# A minibinder against NADH-quinone oxidoreductase subunit C

A tyrosine on a β-strand marks this site on NADH-quinone oxidoreductase subunit C from unclassified Bacillota, offering both an aromatic face and a hydroxyl. Every structure and binding effect described here is computed rather than measured.

Target sequence: MSEERNTEHMEEQGAPKAAAPSPAQQQLVDDLRAALPGLEPAVRSDGWVELNVPRERWLDVAQTLRDDPRLGFDYLSMVSAVDYMEKGFQVVYHLLALLANKKLVVKVDAPERDNPVVPSVVSIWPTANFHEREAWDLMGVRFEGHPNLKRILMREDWVGHPLRKDYVDERPPRERVTRETYYEDLRRSRER

Starting binder: NDEDDLEEFFIEKARFVEKAKDKNPDIYEEALEDFKEEYQFAYGHDGPGMSIEEIIEYFAKLR

A model of the two together, with the target as the first chain:
Amino acid sequence: MSEERNTEHMEEQGAPKAAAPSPAQQQLVDDLRAALPGLEPAVRSDGWVELNVPRERWLDVAQTLRDDPRLGFDYLSMVSAVDYMEKGFQVVYHLLALLANKKLVVKVDAPERDNPVVPSVVSIWPTANFHEREAWDLMGVRFEGHPNLKRILMREDWVGHPLRKDYVDERPPRERVTRETYYEDLRRSRER
Amino acid sequence: NDEDDLEEFFIEKARFVEKAKDKNPDIYEEALEDFKEEYQFAYGHDGPGMSIEEIIEYFAKLR
Repeated sequence: MSEERNTEHMEEQGAPKAAAPSPAQQQLVDDLRAALPGLEPAVRSDGWVELNVPRERWLDVAQTLRDDPRLGFDYLSMVSAVDYMEKGFQVVYHLLALLANKKLVVKVDAPERDNPVVPSVVSIWPTANFHEREAWDLMGVRFEGHPNLKRILMREDWVGHPLRKDYVDERPPRERVTRETYYEDLRRSRER
Repeated sequence: NDEDDLEEFFIEKARFVEKAKDKNPDIYEEALEDFKEEYQFAYGHDGPGMSIEEIIEYFAKLR
């Protein structure tokens, strides 16, 4: 589920708009085109610049997003997965560039429903470690190259991926595990 | 282990919030809100009785 937690700062609902990009947004679009040939960034109605990246290019693109001096995206704030049923999954990344004052959304498709996979970006942004484990645990997207891709929210013996749209929970009710429920249990176990 | 991974996660986020605070108010606001939401999701509202700023400082200086 992408954006479940926050597209923060969407305070007012405006009318549909076709606003032209600001000069800063246009500059980011131009810098992305120059640094990443063959990709087509676009400005969203909420002001974020969005970039769709083929998964086979994602690791190289991620390296460029962090290291290119025009870009400098040094912080990954979110990873989420969107379930499109028979069309597979889309992994959505929110990135920040501290010095350049830039924000970017990247989308990477994993079009297979069975065993969807995209490359891990833990080697580029350390916060991806936990975010990728969360997406694997809840949605079943694999992150190729992740150093320790194990369940972190659900128990190891849990069957299936509970946020998928076709998930069926046939077990006797004991508790529903969510990110919040999981962290409560983890906190209690640390009290021992 | 999972506790160490969660701790590293918040260390990285907190250090970025601290870095942004002095350099870029727009990015700082975004990173601060991200930290608040992730912390609340992970630890709930019955935390250690510290302000979010104190929690961020704690993680940023851990290790």

That tyrosine is the target's Y75. The binder's first helix runs past target R133 and F130 to Y75, L96 and L98, and its second helix returns toward target R179 and Y183. Replacements are always in the binder, and the partners they touch are in the target. The starting design is the first lead.

## The middle of the site and the end of helix 2

Trial 1 is K13T/E38W/F41Y. K13 hydrogen-bonds to Y75 and the S77 backbone, E38 forms a salt bridge with R179, and F41 rests on R179 and Y183. The predicted consequence is that binding worsens, so the start remains the current lead. The binder shifts: T13 only grazes Y75 and T127, W38 settles against F130, H131 and E134, and Y41 brushes E134 and L138. Lost polar contacts and added bulk could both contribute.

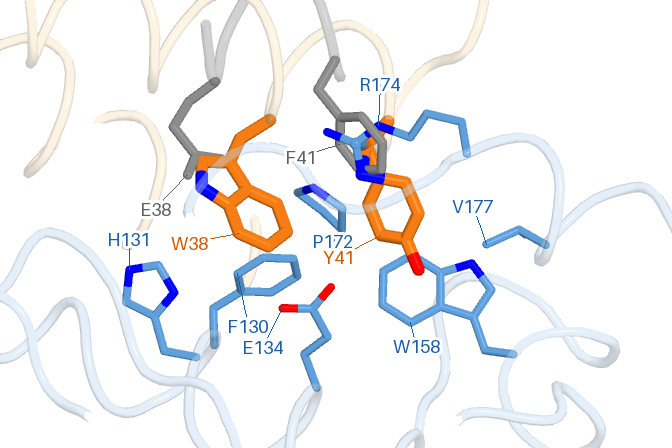
E38W and F41Y, old side chains in gray and new in orange, with target residues including F130, H131 and E134 in blue. In every panel, a dashed line is a polar contact in that particular model; the text follows the consensus of the predictions, so the two can differ.

Trial 2, Y43P, changes a loop tyrosine that only skims Y183, E184 and R187. With proline introduced, the modelled complex is tighter, and this becomes the current lead. P43 lies against L186. A compact ring probably fits better here, and proline may also stiffen the loop.

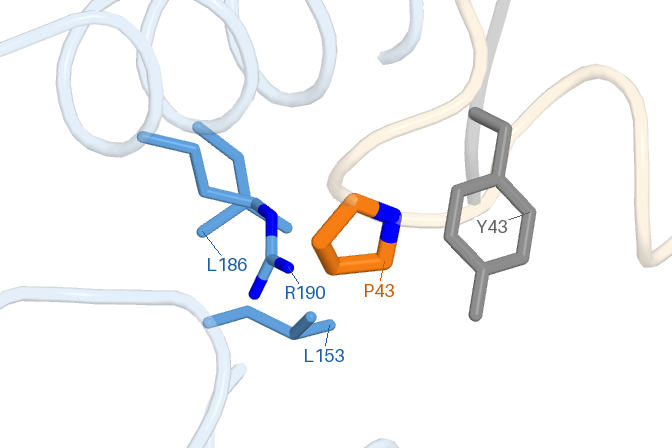
Y43P near target L153, L186 and R190, with the old binder laid onto the new pose.

## The target's strands and the face of helix 1

Trial 3 is I27Y, at a helix 2 isoleucine nestled against L96, L98 and N101. Against the current lead, predicted binding is far worse, and isoleucine stays. The binder can no longer be placed reliably. Tyrosine is presumably too long, or too polar at its tip, for this leucine patch.

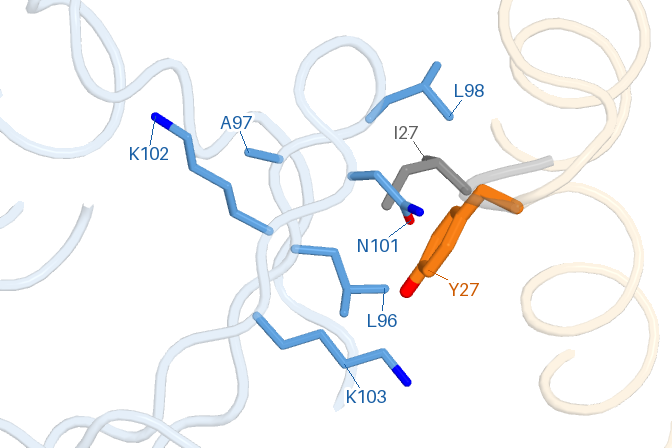
I27Y with target residues including L96, L98 and N101.

Trial 4 combines E3D/F9D/E12T. E3 hardly reaches R190, F9 sits against T127, F130 and H131, and E12 leans on P126. The computed verdict is much weaker binding, and the set is dropped. No dependable binding geometry emerges. I suspect the carboxylate at position 9, since burying charge is costly, though this trial cannot separate the replacements.

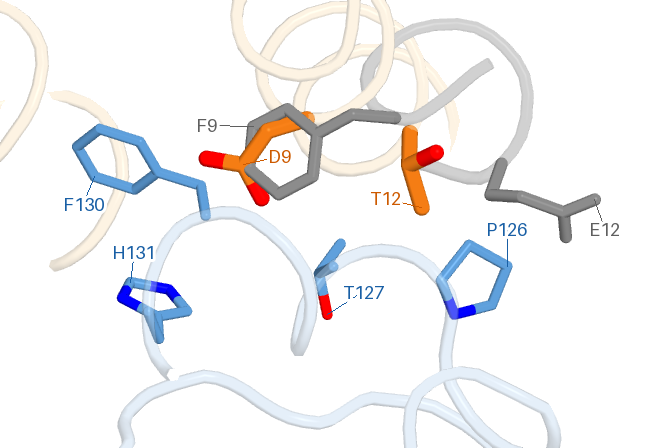
F9D and E12T beside target P126, T127, F130 and H131.

Trial 5 is F16M/P43Y/D46H. F16 covers Y75, L96 and L98, P43 meets L186, and D46 has no lasting partner. For this combination, predicted binding worsens greatly, and the current lead stands. M16 touches D74 and Y75 but leaves the leucines, while Y43 and H46 find no steady contact. New contacts from binder K13 and A20 apparently do not compensate. Both removing the ring and reversing Y43P may matter.

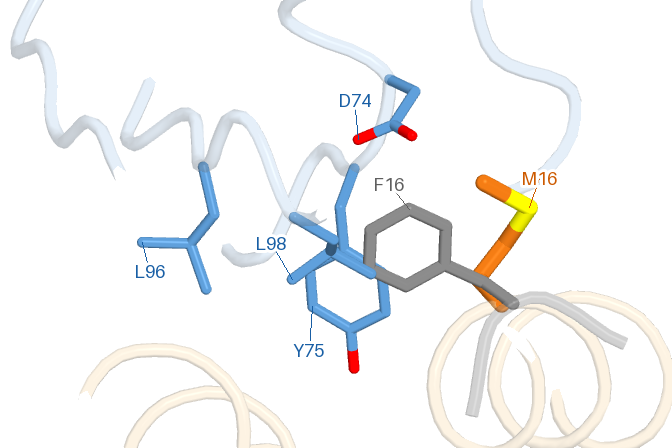
F16M with target D74, Y75, L96 and L98.

Trial 6 makes E12M/K13Q/A31F. E12 rests on P126, K13 in the current lead hydrogen-bonds to Y75, H131 and the S77 backbone, and A31 just reaches L96. When these are introduced, the predicted complex is far weaker, and none is kept. The model finds no convincing placement. Glutamine may fail to reproduce lysine's hydrogen bonds, or F31 may crowd the interface.

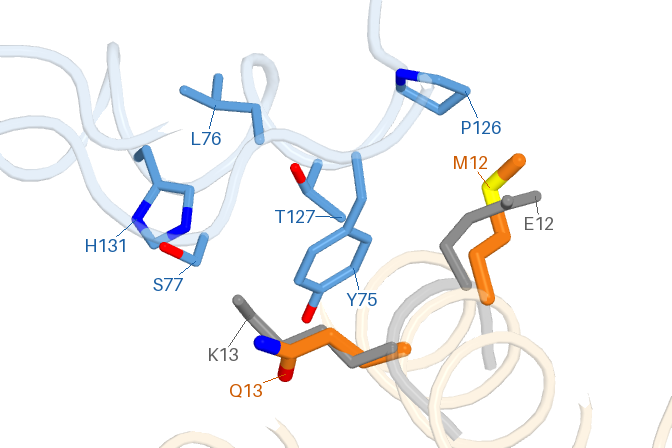
K13Q and E12M laid onto the earlier design's pose, near target Y75, S77, P126 and H131.

Trial 7, D5R, reverses the charge of an aspartate paired with R133. Relative to the current lead, computed binding is worse, so aspartate is retained. Binder R5 now puts positive charge beside target R133. Attraction has probably become repulsion, which a new contact between binder F41 and target E180 does not offset.

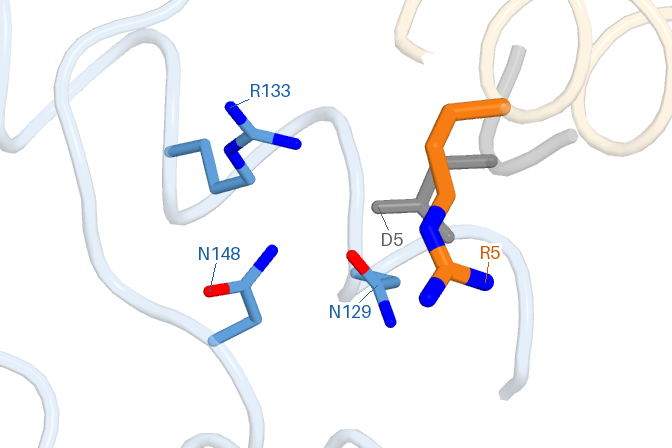
D5R with target N129, R133 and N148.

Trial 8 is F16V, changing only the ring that spans Y75, L96 and L98. The verdict is a large predicted loss of binding, and F16 stays. There is no trustworthy pose to inspect. Taken with the methionine variant, this suggests that bridging the tyrosine and the leucines takes a broad, flat side chain.

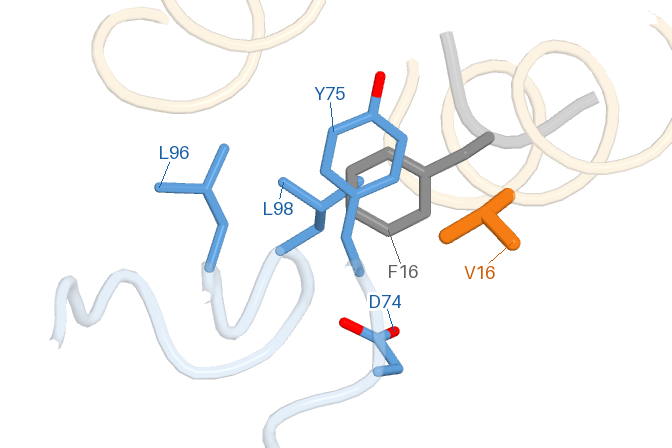
F16V beside target D74, Y75, L96 and L98.

Trial 9, F9W, enlarges the ring lying against T127, F130 and H131. The expected consequence is far worse binding, and the current lead is unchanged. W9 keeps those partners and even hydrogen-bonds to the T127 backbone, but the binder moves. The indole seems to fit only by displacing the binder, at a cost the hydrogen bond cannot repay.

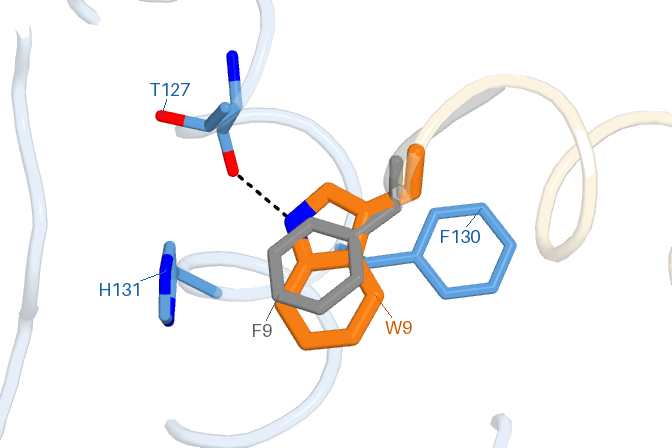
F9W with target T127, F130 and H131.

Trial 10 is F9E, at the same phenylalanine against T127, F130 and H131. With glutamate there, the modelled complex is far weaker, and the replacement is discarded. As with the aspartate variant, the binder's position becomes uncertain. An acid likely gives up ring packing while paying to shed its water.

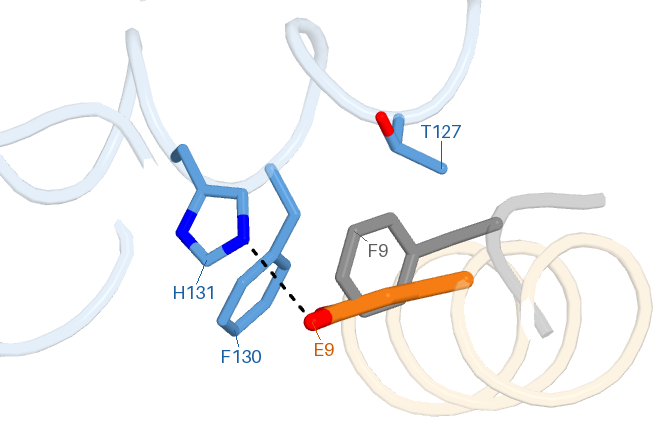
F9E with target T127, F130 and H131.

Trial 11 combines F9H/E12L/E37Y. F9 contacts T127, F130 and H131, E12 contacts P126, and E37 has no consistent partner. Compared with the current lead, predicted binding is better, and all three are carried forward. H9 keeps phenylalanine's partners, L12 covers P126 and T127, and Y37 grazes R179. Elsewhere, binder I27 gains A97, while binder D34 loses its hydrogen bond to Y75. Histidine plausibly preserves a suitably small ring, and leucine offers the target proline a nonpolar neighbour, but no single replacement can be credited.

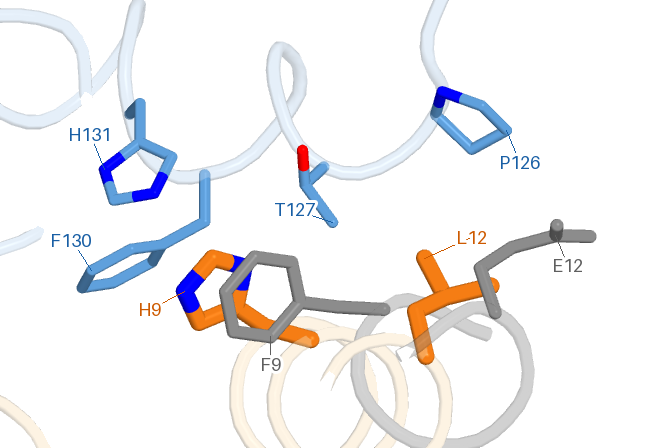
F9H and E12L against target P126, T127, F130 and H131.

## Helix 2 and its neighbours

Trial 12 is E18K/K23I/D34H. E18 makes no steady contact, K23 skims L98, and D34 lies against S77. The computed verdict is roughly steady binding, so the current lead stays. I23 rests on L98, and H34 hydrogen-bonds to S77 while reaching W48, M78 and H94. Binder F16 loses L96, which may offset these gains, though the contacts do not settle the matter.

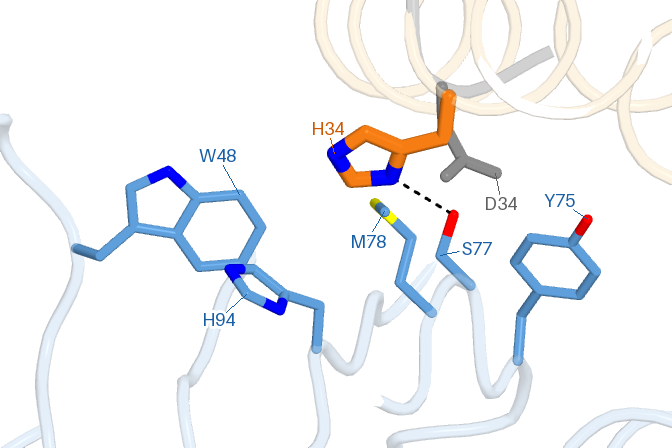
D34H among target W48, Y75, S77, M78 and H94.

Trial 13 makes E3H/I27A/F41D. E3 now leans on R190, I27 fits against L96, A97, L98 and N101, and F41 lies on R179 and Y183. Their joint consequence is far worse predicted binding, and they are set aside. The binder shifts, H3 and D41 lack steady partners, and A27 retains only L98. Alanine may underfill the place that tyrosine seemed to overfill, although the other replacements could share the blame.

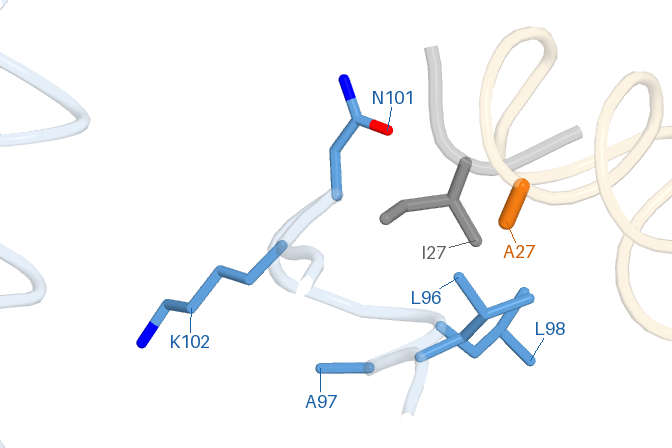
I27A with target L96, A97, L98, N101 and K102.

Trial 14, F41N, removes only the ring resting on R179 and Y183. With asparagine introduced, the predicted complex is about as tight, and the current lead keeps F41. N41 has no lasting contact, while binder P43 picks up L153 and binder N24 hydrogen-bonds to N101. The ring appears dispensable, so its loss alone is unlikely to explain trial 13.

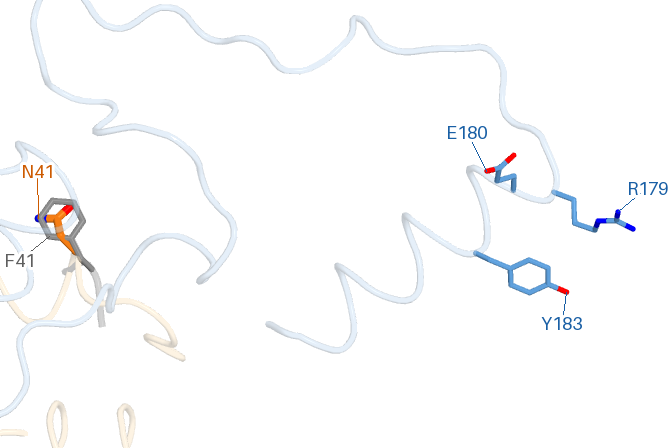
F41N near target R179, E180 and Y183.

## The start of helix 1

Trial 15 is L6V, shortening a leucine that touches F130 and L186. Against the current lead, modelled binding is about equivalent, and leucine remains. V6 keeps these partners and adds I152, suggesting that either aliphatic shape serves.

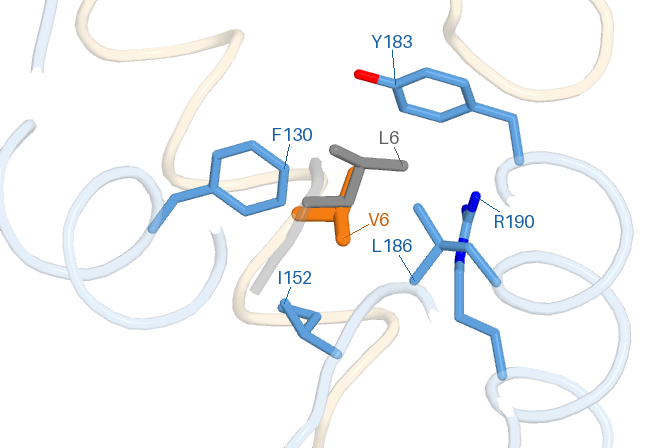
L6V with target residues including F130, I152 and L186.

## What this target wants

The best design is the one from trial 11. It carries F9H/E12L/E37Y/Y43P and is predicted to bind far better than the start, with a confidently modelled interface.

Final binder: NDEDDLEEHFILKARFVEKAKDKNPDIYEEALEDFKYEYQFAPGHDGPGMSIEEIIEYFAKLR

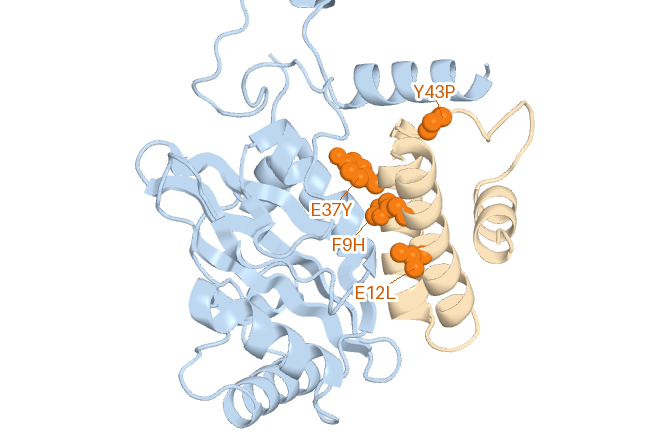
The final complex, with the target in pale blue, the binder in pale orange and side chains that differ from the start as orange spheres.

The predictions favor closely sized hydrophobic residues over the target's strands: phenylalanine at binder position 16, across Y75, L96 and L98, and isoleucine at 27. Along helix 1 they favor aspartate at 5 opposite target R133, leucine or valine at 6, and a modest ring, phenylalanine or histidine, at 9 against target F130 and H131. Leucine at 12 and the hydrogen-bonding lysine at 13 look useful, though that evidence comes only from combined replacements. Proline is preferred to tyrosine at loop position 43, while position 41 can do without its ring.

They disfavor arginine at binder position 5, an acid or tryptophan at 9, valine at 16 and tyrosine at 27, and less certainly methionine at 16 and alanine at 27. In these models, matching size and charge at those positions matters more than adding contacts.